The target is a DUF4333 domain-containing protein from Mycobacteriaceae.

Target sequence: MTTTRKLGAAALIATGLLSFGMSGCSSKEDKKAADDKKSSTSSAPSMSAADLQKSLANRISTATPPQSITCPGDLIGEVGKTEACEVMVNDTTSVQANVTVTGVNGSNIQYDFTPSMTQAQLEKAFSANVSADVTCDAGLDGRVGSSTTCQVSKDGTTDSTTVSVSKVQGLYMSLSTSQS

Starting minibinder sequence: MKRRIHLFQLKEAAKEFLEEYAGKNPEFESSTEKGEVYSWRNKKGKRVAIVYFNKNGTATIYIYED

Modelled complex:
């Protein structure tokens, strides 16, 4: 229900290729100076890295808030723009929050986010949880069924293990293994 | 012997999984520096899992295979 209005606004986005020409463009000076380009000179709104971190924290903070959220850059308010922020769940487990802008209404930027684990994040978290050295072929997307193969070494023995995503709850991922 | 391992970033998700998998029959085993260790039994009393509920809020579950 509430998202229906955004879908209606999506009709505004039918021009996708925006420029903000619709309203934005601006002012009258456009006419004079120049016809050149103006149209896209209205600044897209943006959310600073710090503001994006606060916004993400509010959206994901419930009973178990993360230790930190670090976004490397600002989120530019253009549909389709992205930012990947690191969310430290705890000392051994971090994920990426992959943010994508889905709508812009005035200065308000609307976005969705999905998780993933980089190879390094997966190796660190898995290693810590099983107290072993873990090397993986890749990271994991936050999609049930995403998988990779890892080598788990402990006490002189190395086992090949397939690790897959079994559940995703917001930014939190549950993983299952099966030995090969 | 092969074991299946489940890793949970939230211990509540682990508890939900265990309740569906084996019911609500935990048995406390020990406390360690990293957290608490439980055995989980099925409805017939057979131990089916060892579970680590870590102090950092994560959980690791080792499932026994027969």
């Amino acid at each position: 229900m509430t998202t229906t209005r955004k879908l209606g606004a999506a009709a505004l986005i039918a021009t996708g290729l925006l420029s903000f020409g619709m309203s934005g463009c601006s002012s009258k000076e456009d006419k004079k100076a120049a016809d050149d380009k103006k149209s896209s000179t209205s600044s897209a709104p943006s959310m600073s890295a710090a503001d994006l971190q606060k916004s993400l924290a509010n959206r994901i903070s419930t009973a178990t808030p993360p230790q930190s959220i670090t976004c490397p850059g600002d989120l530019i308010g253009e549909v389709g723009k992205t930012e990947a922020c690191e969310v430290m769940v705890n000392d051994t487990t971090s994920v990426q929050a992959n943010v994508t802008v889905t709508g812009v209404n005035g200065s308000n930027i609307q976005y969705d986010f999905t998780p993933s684990m980089t190879q390094a994040q997966l190796e660190k978290a898995f290693s810590a949880n099983v107290s072993a050295d873990v090397t993986c072929d890749a990271g994991l997307d936050g999609r049930v069924g995403s998988s990779t193969t890892c080598q788990v070494s402990k006490d002189g023995t190395t086992d090949s293990t397939t690790v897959s995503v079994s559940k995703v709850q917001g930014l939190y991922m549950s993983l299952s293994t099966s030995q090969s | 012997m092969k074991r299946r391992i489940h890793l949970f970033q939230l211990k509540e998700a682990a508890k939900e999984f265990l309740e569906e998998y084996a019911g609500k029959n935990p048995e406390f085993e020990s406390s360690t520096e990293k957290g608490e260790v439980y055995s989980w039994r099925n409805k017939k009393g057979k131990r089916v899992a060892i579970v680590y509920f870590n102090k950092n809020g994560t959980a690791t579950i080792y499932i026994y295979e027969d």

All structures and binding outcomes are computed predictions, and none has been tested experimentally.

The predicted affinity of the p.Phe8Lys, p.Glu16Arg variant sinks far below that of the starting design. In the binder's first strand, Phe8 rests against target Ser174, while Glu16, in the first helix, forms a salt bridge with target Lys167. The variant cannot be placed reliably on the target. Two new positive charges near Lys167 may cause repulsion, and the starting sequence remains the working design.

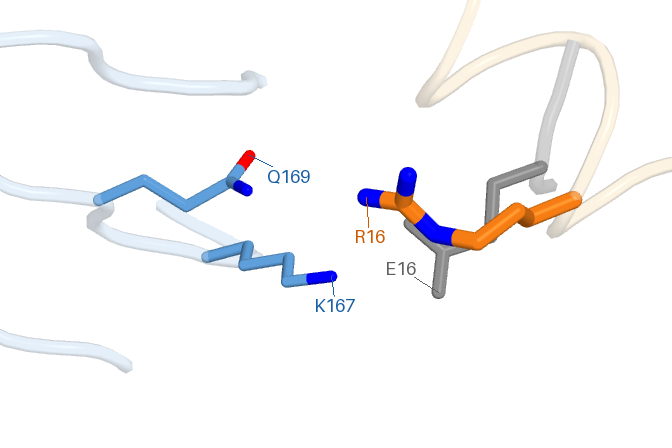
p.Glu16Arg is overlaid on the earlier pose near target Lys167 and Gln169, with the old side chain gray, the new one orange and target residues blue. The close-ups each come from a single predicted structure, whose polar contacts are dashed; only those that persist from model to model count as bonds in the text.

Modelled binding after p.Glu19Lys and p.Thr58Ser moves sharply upward. Helix position 19 has no stable target contact with either residue. In the fifth strand, Thr58 grazes target Asn90, Thr93 and Asn129, and the smaller serine grazes only the two asparagines. Binder Asn56 gains a hydrogen bond to target Asp91. These modest changes do not explain so large a gain, but both mutations enter the working design.

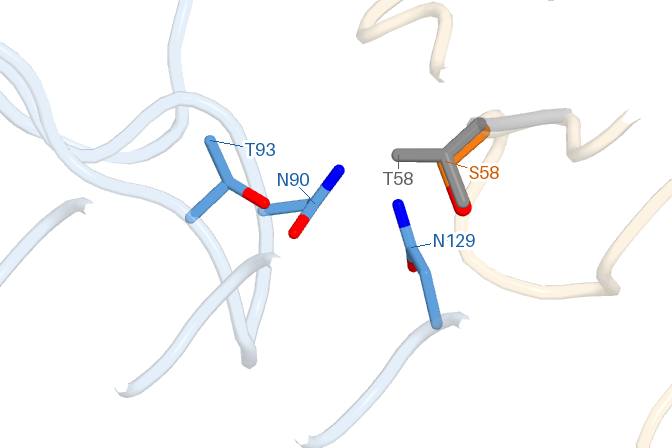
p.Thr58Ser is shown with target Asn90, Thr93 and Asn129.

With p.Ile5His, p.Lys34Gln and p.Asn56Lys, the binder is predicted to bind much less readily. First-strand Ile5 lies against target Val130 and pairs its backbone with Thr177. In the binder's loops, Lys34 brushes target Ala128 and Ser131, while Asn56 contacts Asn90 and hydrogen-bonds to Asp91. No dependable complex emerges, possibly because histidine suits Val130 poorly or lysine cannot reproduce the asparagine's contacts.

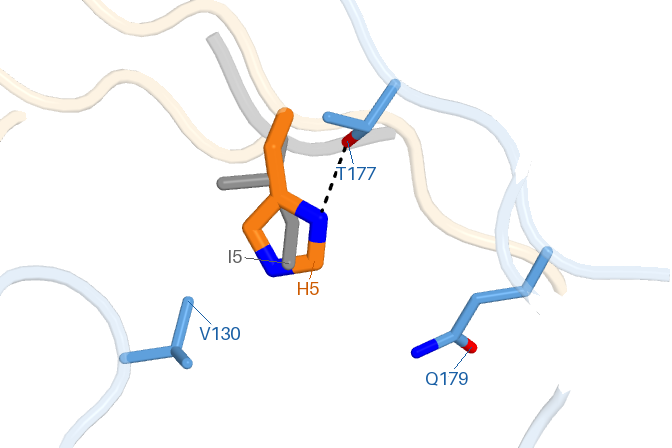
p.Ile5His is shown with target Val130, Thr177 and Gln179.

For p.His6Phe with p.Glu16Phe, the predicted result is a major setback. Binder His6, in the first strand, hydrogen-bonds to target Ser176, whereas phenylalanine can only lean against it. Phe16 makes slight contact with target Lys167 in place of the salt bridge. Either lost polar interaction could account for the decline.

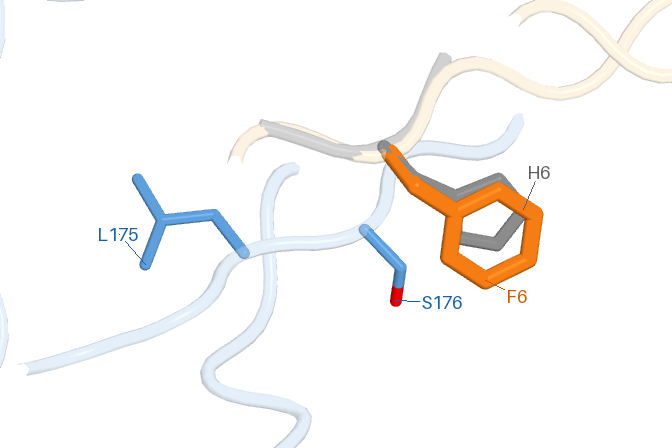
p.His6Phe is shown with target Leu175 and Ser176.

The combination of p.Arg4His, p.Leu10Asn and p.Asn54Phe improves predicted binding. First-strand position 4 stays peripheral, near target Thr177, and loop residue Asn10 keeps little of leucine's contact with target Tyr172. In the fourth strand, Phe54 lies against target Asn129, which the asparagine only skimmed. Binder Thr60 gains a hydrogen bond to the Asn129 backbone, while binder Leu7 and Gln9 lose packing against Asn129 and Val89, respectively. Better coverage of Asn129 may drive the gain, although no mutation is tested alone. All three are carried forward.

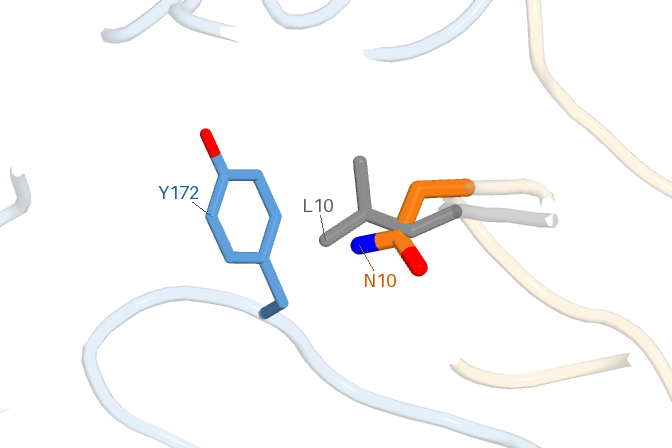
p.Leu10Asn is shown with target Tyr172.

Against the working design, the p.Phe8Leu, p.Glu12Gln, p.Ser58Gln variant is expected to bind far more weakly. It removes the ring beside target Ser174, neutralizes a helix glutamate that hydrogen-bonds to target Thr64, and lengthens the side chain near target Asn90 and Asn129. Its placement is uncertain, so the three effects cannot be separated.

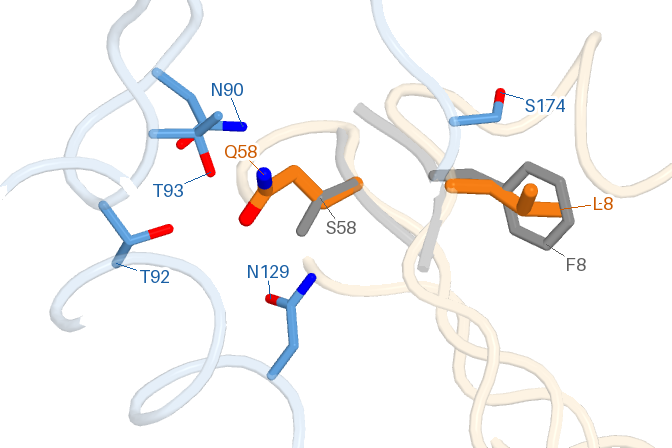
p.Phe8Leu and p.Ser58Gln are overlaid on the earlier pose with target Asn90, Thr93, Asn129 and Ser174.

The computed affinity of the p.Glu16Ile, p.Ser58Tyr variant falls far below that of the working design, and no reliable arrangement is found. Isoleucine cannot form the salt bridge with target Lys167, and tyrosine may be too bulky beside target Asn90 and Asn129. Crowding would also fit the result with glutamine at binder position 58.

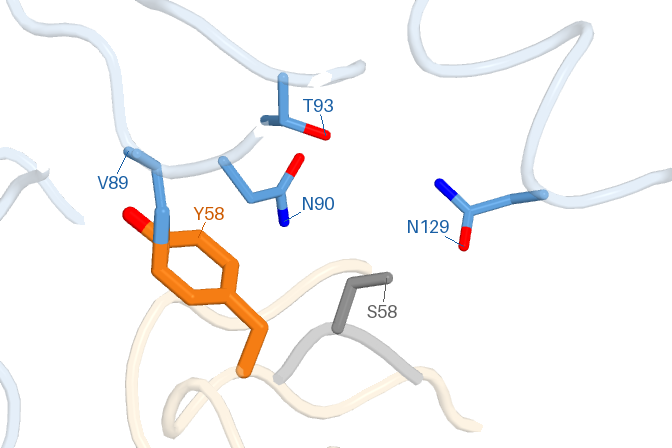
p.Ser58Tyr is shown with target Val89, Asn90, Thr93 and Asn129.

After p.Ile5Phe and p.Gln9Pro, modelled binding moves steeply downward. Binder Gln9, just past the first strand, contacts target Thr93, Tyr172 and Met173 and hydrogen-bonds to the Met173 backbone. Proline lacks that reach and restricts the loop, while phenylalanine may fit less well than isoleucine against target Val130. The variant has no trustworthy pose in which to check either idea.

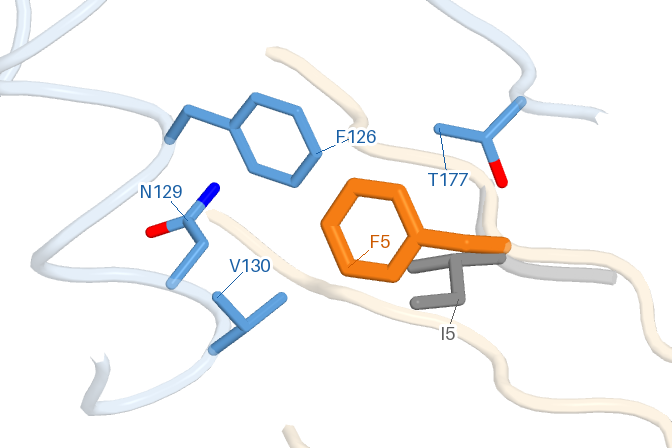
p.Ile5Phe is overlaid on the earlier pose with target Phe126, Asn129, Val130 and Thr177.

Carrying p.Phe8Tyr, p.Asn10Pro and p.Ala13Glu, the binder is expected to engage the target much less readily, and its position is unresolved. Binder Phe8 and, more lightly, helix residue Ala13 both meet target Ser174, so enlarging them together may crowd that spot. Proline could also distort the loop where Asn10 brushes target Tyr172.

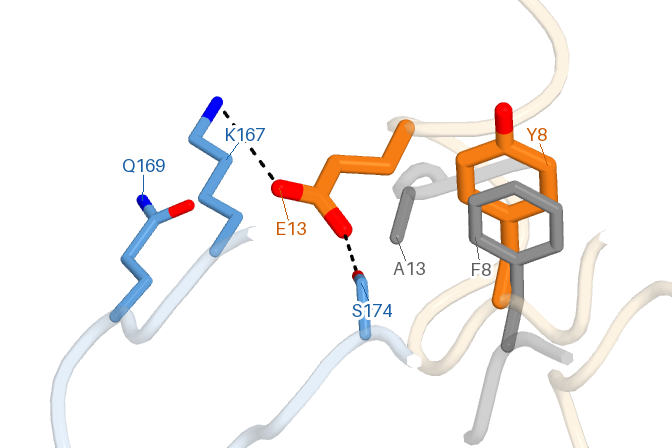
p.Phe8Tyr and p.Ala13Glu are shown with target Lys167, Gln169 and Ser174.

For p.Gln9Met with p.Ala49Gly, the predicted result is an improvement. Met9 gives up glutamine's hydrogen bond but retains contact with target Thr93, Tyr172 and Met173 and adds Val89, Val95 and Met117. A flexible, nonpolar side chain plausibly suits this largely hydrophobic pocket. Binder Ser58 also gains a hydrogen bond to target Asn90. Fourth-strand position 49 has no lasting target contact either way, though an indirect contribution is possible. Both mutations join the working design.

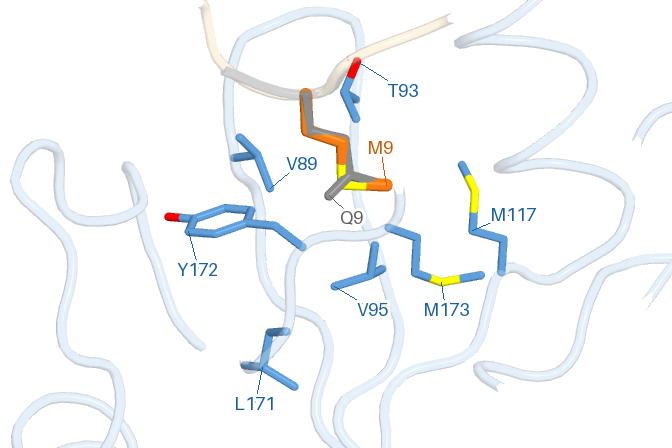
p.Gln9Met is shown with target Val89, Thr93, Val95, Met117, Tyr172 and Met173.

The pairing of p.Leu7Trp and p.Lys34Leu severely impairs predicted binding. First-strand Leu7 nestles against target Phe126 and Leu175 and pairs its backbone with the latter. Tryptophan preserves these interactions and reaches Ala125 and Asn129, but binder Ile5, Phe54 and Asn56 lose contacts with target Val130, Asn129 and Asp91, respectively. The large ring may displace its neighbors. Leu34 also forfeits the hydrogen bond that lysine makes to target Ser131 in the working design.

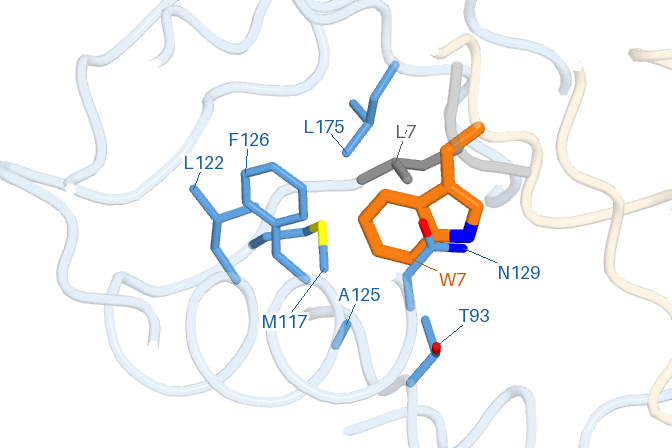
p.Leu7Trp is shown with target Ala125, Phe126, Asn129 and Leu175.

The p.Leu7Ile, p.Phe8Trp variant is predicted to bind far more weakly than the working design and yields no credible complex. Both side chains remain hydrophobic, which suggests that shape matters. Isoleucine branches closer to the backbone and may fit poorly against target Phe126 and Leu175, while tryptophan may be too large beside Ser174.

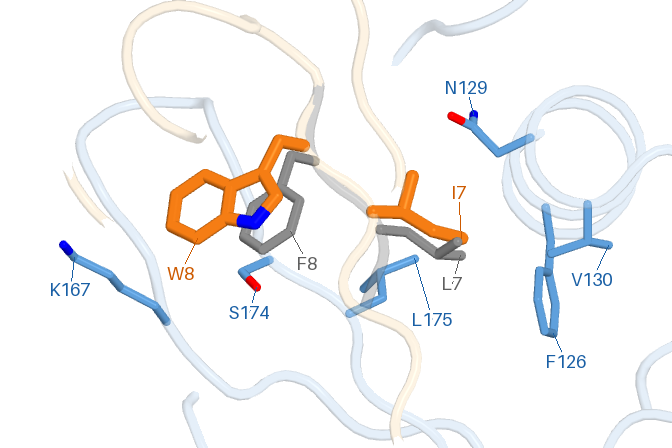
p.Leu7Ile and p.Phe8Trp are shown with target Phe126, Ser174 and Leu175.

The expected affinity of the p.His4Phe, p.Met9Val variant drops far below that of the working design, with no dependable placement. Binder His4 only skims target Thr177, whereas Met9 occupies the pocket lined by target Val89, Val95 and Met117. Valine is probably too short to fill it, although the phenylalanine may contribute to the loss.

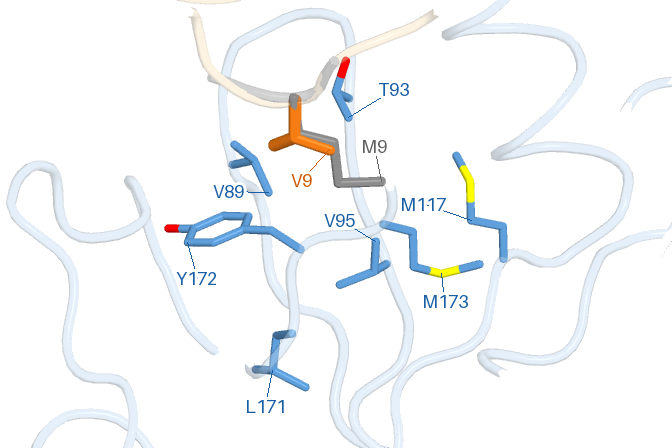
p.Met9Val is overlaid on the earlier pose with target Val89, Val95, Met117, Tyr172 and Met173.

Following p.Ile5Pro and p.Phe54Leu, computed binding moves sharply downward. Pro5 retains contact with target Val130 and backbone bonding to Thr177, and Leu54 still meets target Asn129. Binder His4, Leu7 and Ser58 even gain interactions with target Ser178, Asn129 and Thr93, respectively, though binder Asn56 loses its bond to Asp91. The contacts do not account for a loss this large; proline may strain the strand.

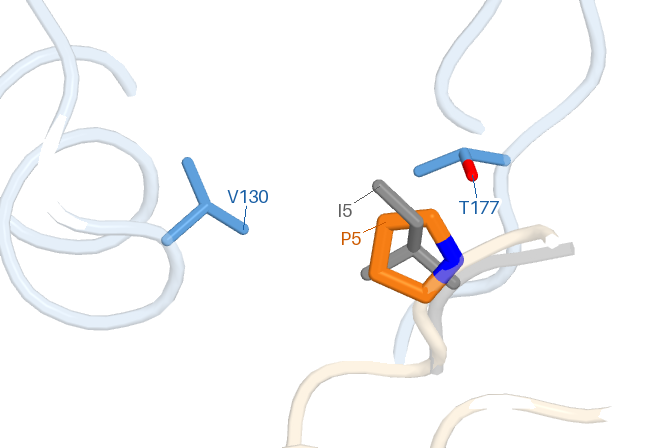
p.Ile5Pro is shown with target Val130 and Thr177.

With p.Leu7Glu and p.Phe54Leu, the binder is predicted to bind much less readily, and its orientation is uncertain. Glutamate would put a charge against hydrophobic target Phe126 and Leu175, which is probably costly. Leucine again replaces the ring beside target Asn129 and may share responsibility.

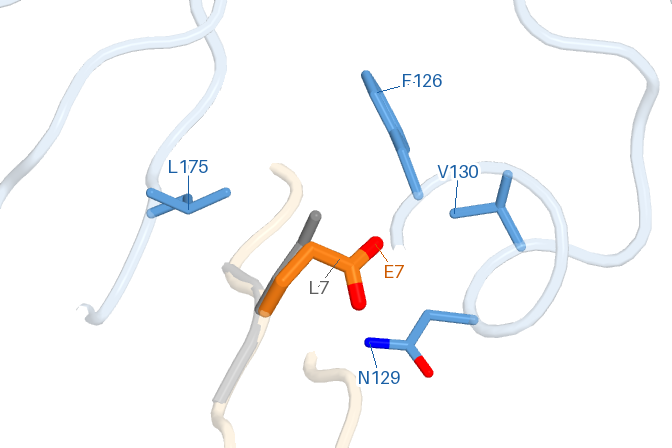
p.Leu7Glu is overlaid on the earlier pose with target Phe126, Asn129, Val130 and Leu175.

For p.Glu16Gln, p.Phe54Val and p.Tyr62Arg, the predicted result is a large setback. Neutral Gln16 loses the link to target Lys167, and Val54 leaves Asn129 and merely grazes Asn90. In the fifth strand, Arg62 hydrogen-bonds to the target Asn129 backbone, where tyrosine made only light contact, and binder Thr60 gains a bond to the same residue. These gains apparently cannot offset the losses, which include hydrogen bonds from binder Lys34 to target Ser131 and from binder Asn56 to Asp91 and Thr92.

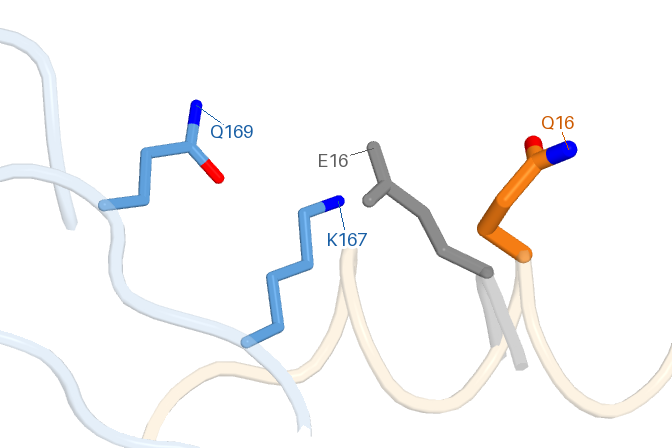
p.Glu16Gln is shown with target Lys167 and Gln169.

The combination of p.Leu7Gln and p.Asn10Ser greatly impairs predicted binding and leaves the complex poorly defined. Binder Asn10 has only marginal contact with target Tyr172, so the likelier cause is a polar amide replacing leucine against target Phe126 and Leu175.

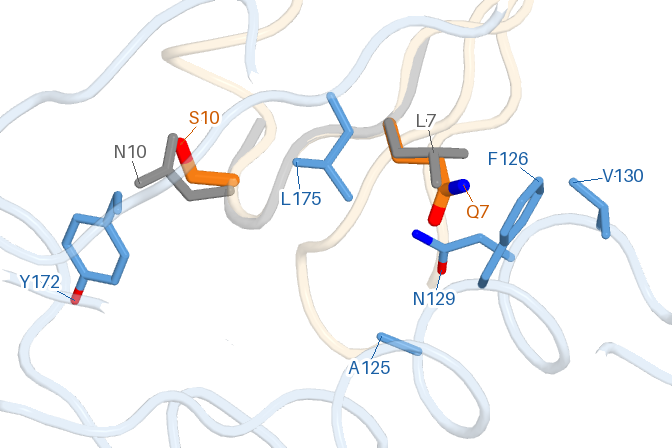
p.Leu7Gln and p.Asn10Ser are overlaid on the earlier pose with target Phe126, Tyr172 and Leu175.

The best design overall carries p.Arg4His, p.Gln9Met, p.Leu10Asn, p.Glu19Lys, p.Ala49Gly, p.Asn54Phe and p.Thr58Ser. It is predicted to bind far better than the starting design, through a confidently modelled interface.

Final sequence: MKRHIHLFMNKEAAKEFLKEYAGKNPEFESSTEKGEVYSWRNKKGKRVGIVYFFKNGSATIYIYED

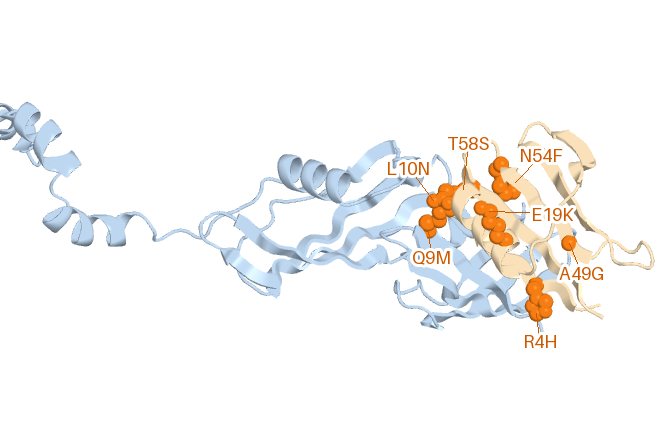
The final complex is shown with the target pale blue, the binder pale orange and side chains that differ from the start as orange spheres.

The predictions favor a binder whose first strand pairs with the target backbone at Leu175 and Thr177. Along that strand, they favor aliphatic Ile5 against Val130, hydrogen-bonding His6 at Ser176, Leu7 against Phe126 and Leu175, and Phe8 beside Ser174. Just beyond it, a long, flexible, nonpolar Met9 fills the pocket around target Val89, Val95 and Met117.

Around this core, the preferred binder offers acidic Glu16 and Glu20 to target Lys167, and aromatic Phe54 to Asn129. Hydrogen bonds run from binder Lys34 to Ser131, Asn56 to Asn90, Asp91 and Thr92, a small Ser58 to Asn90, and Thr60 to the Asn129 backbone.

Because every variant combines mutations, these individual preferences are inferences. The predictions argue against replacing binder Ile5, Leu7 or Phe8, even with other hydrophobic residues, and against removing the negative charge at 16, shortening Met9, shrinking Phe54, enlarging Ser58, or placing proline in or just after the first strand.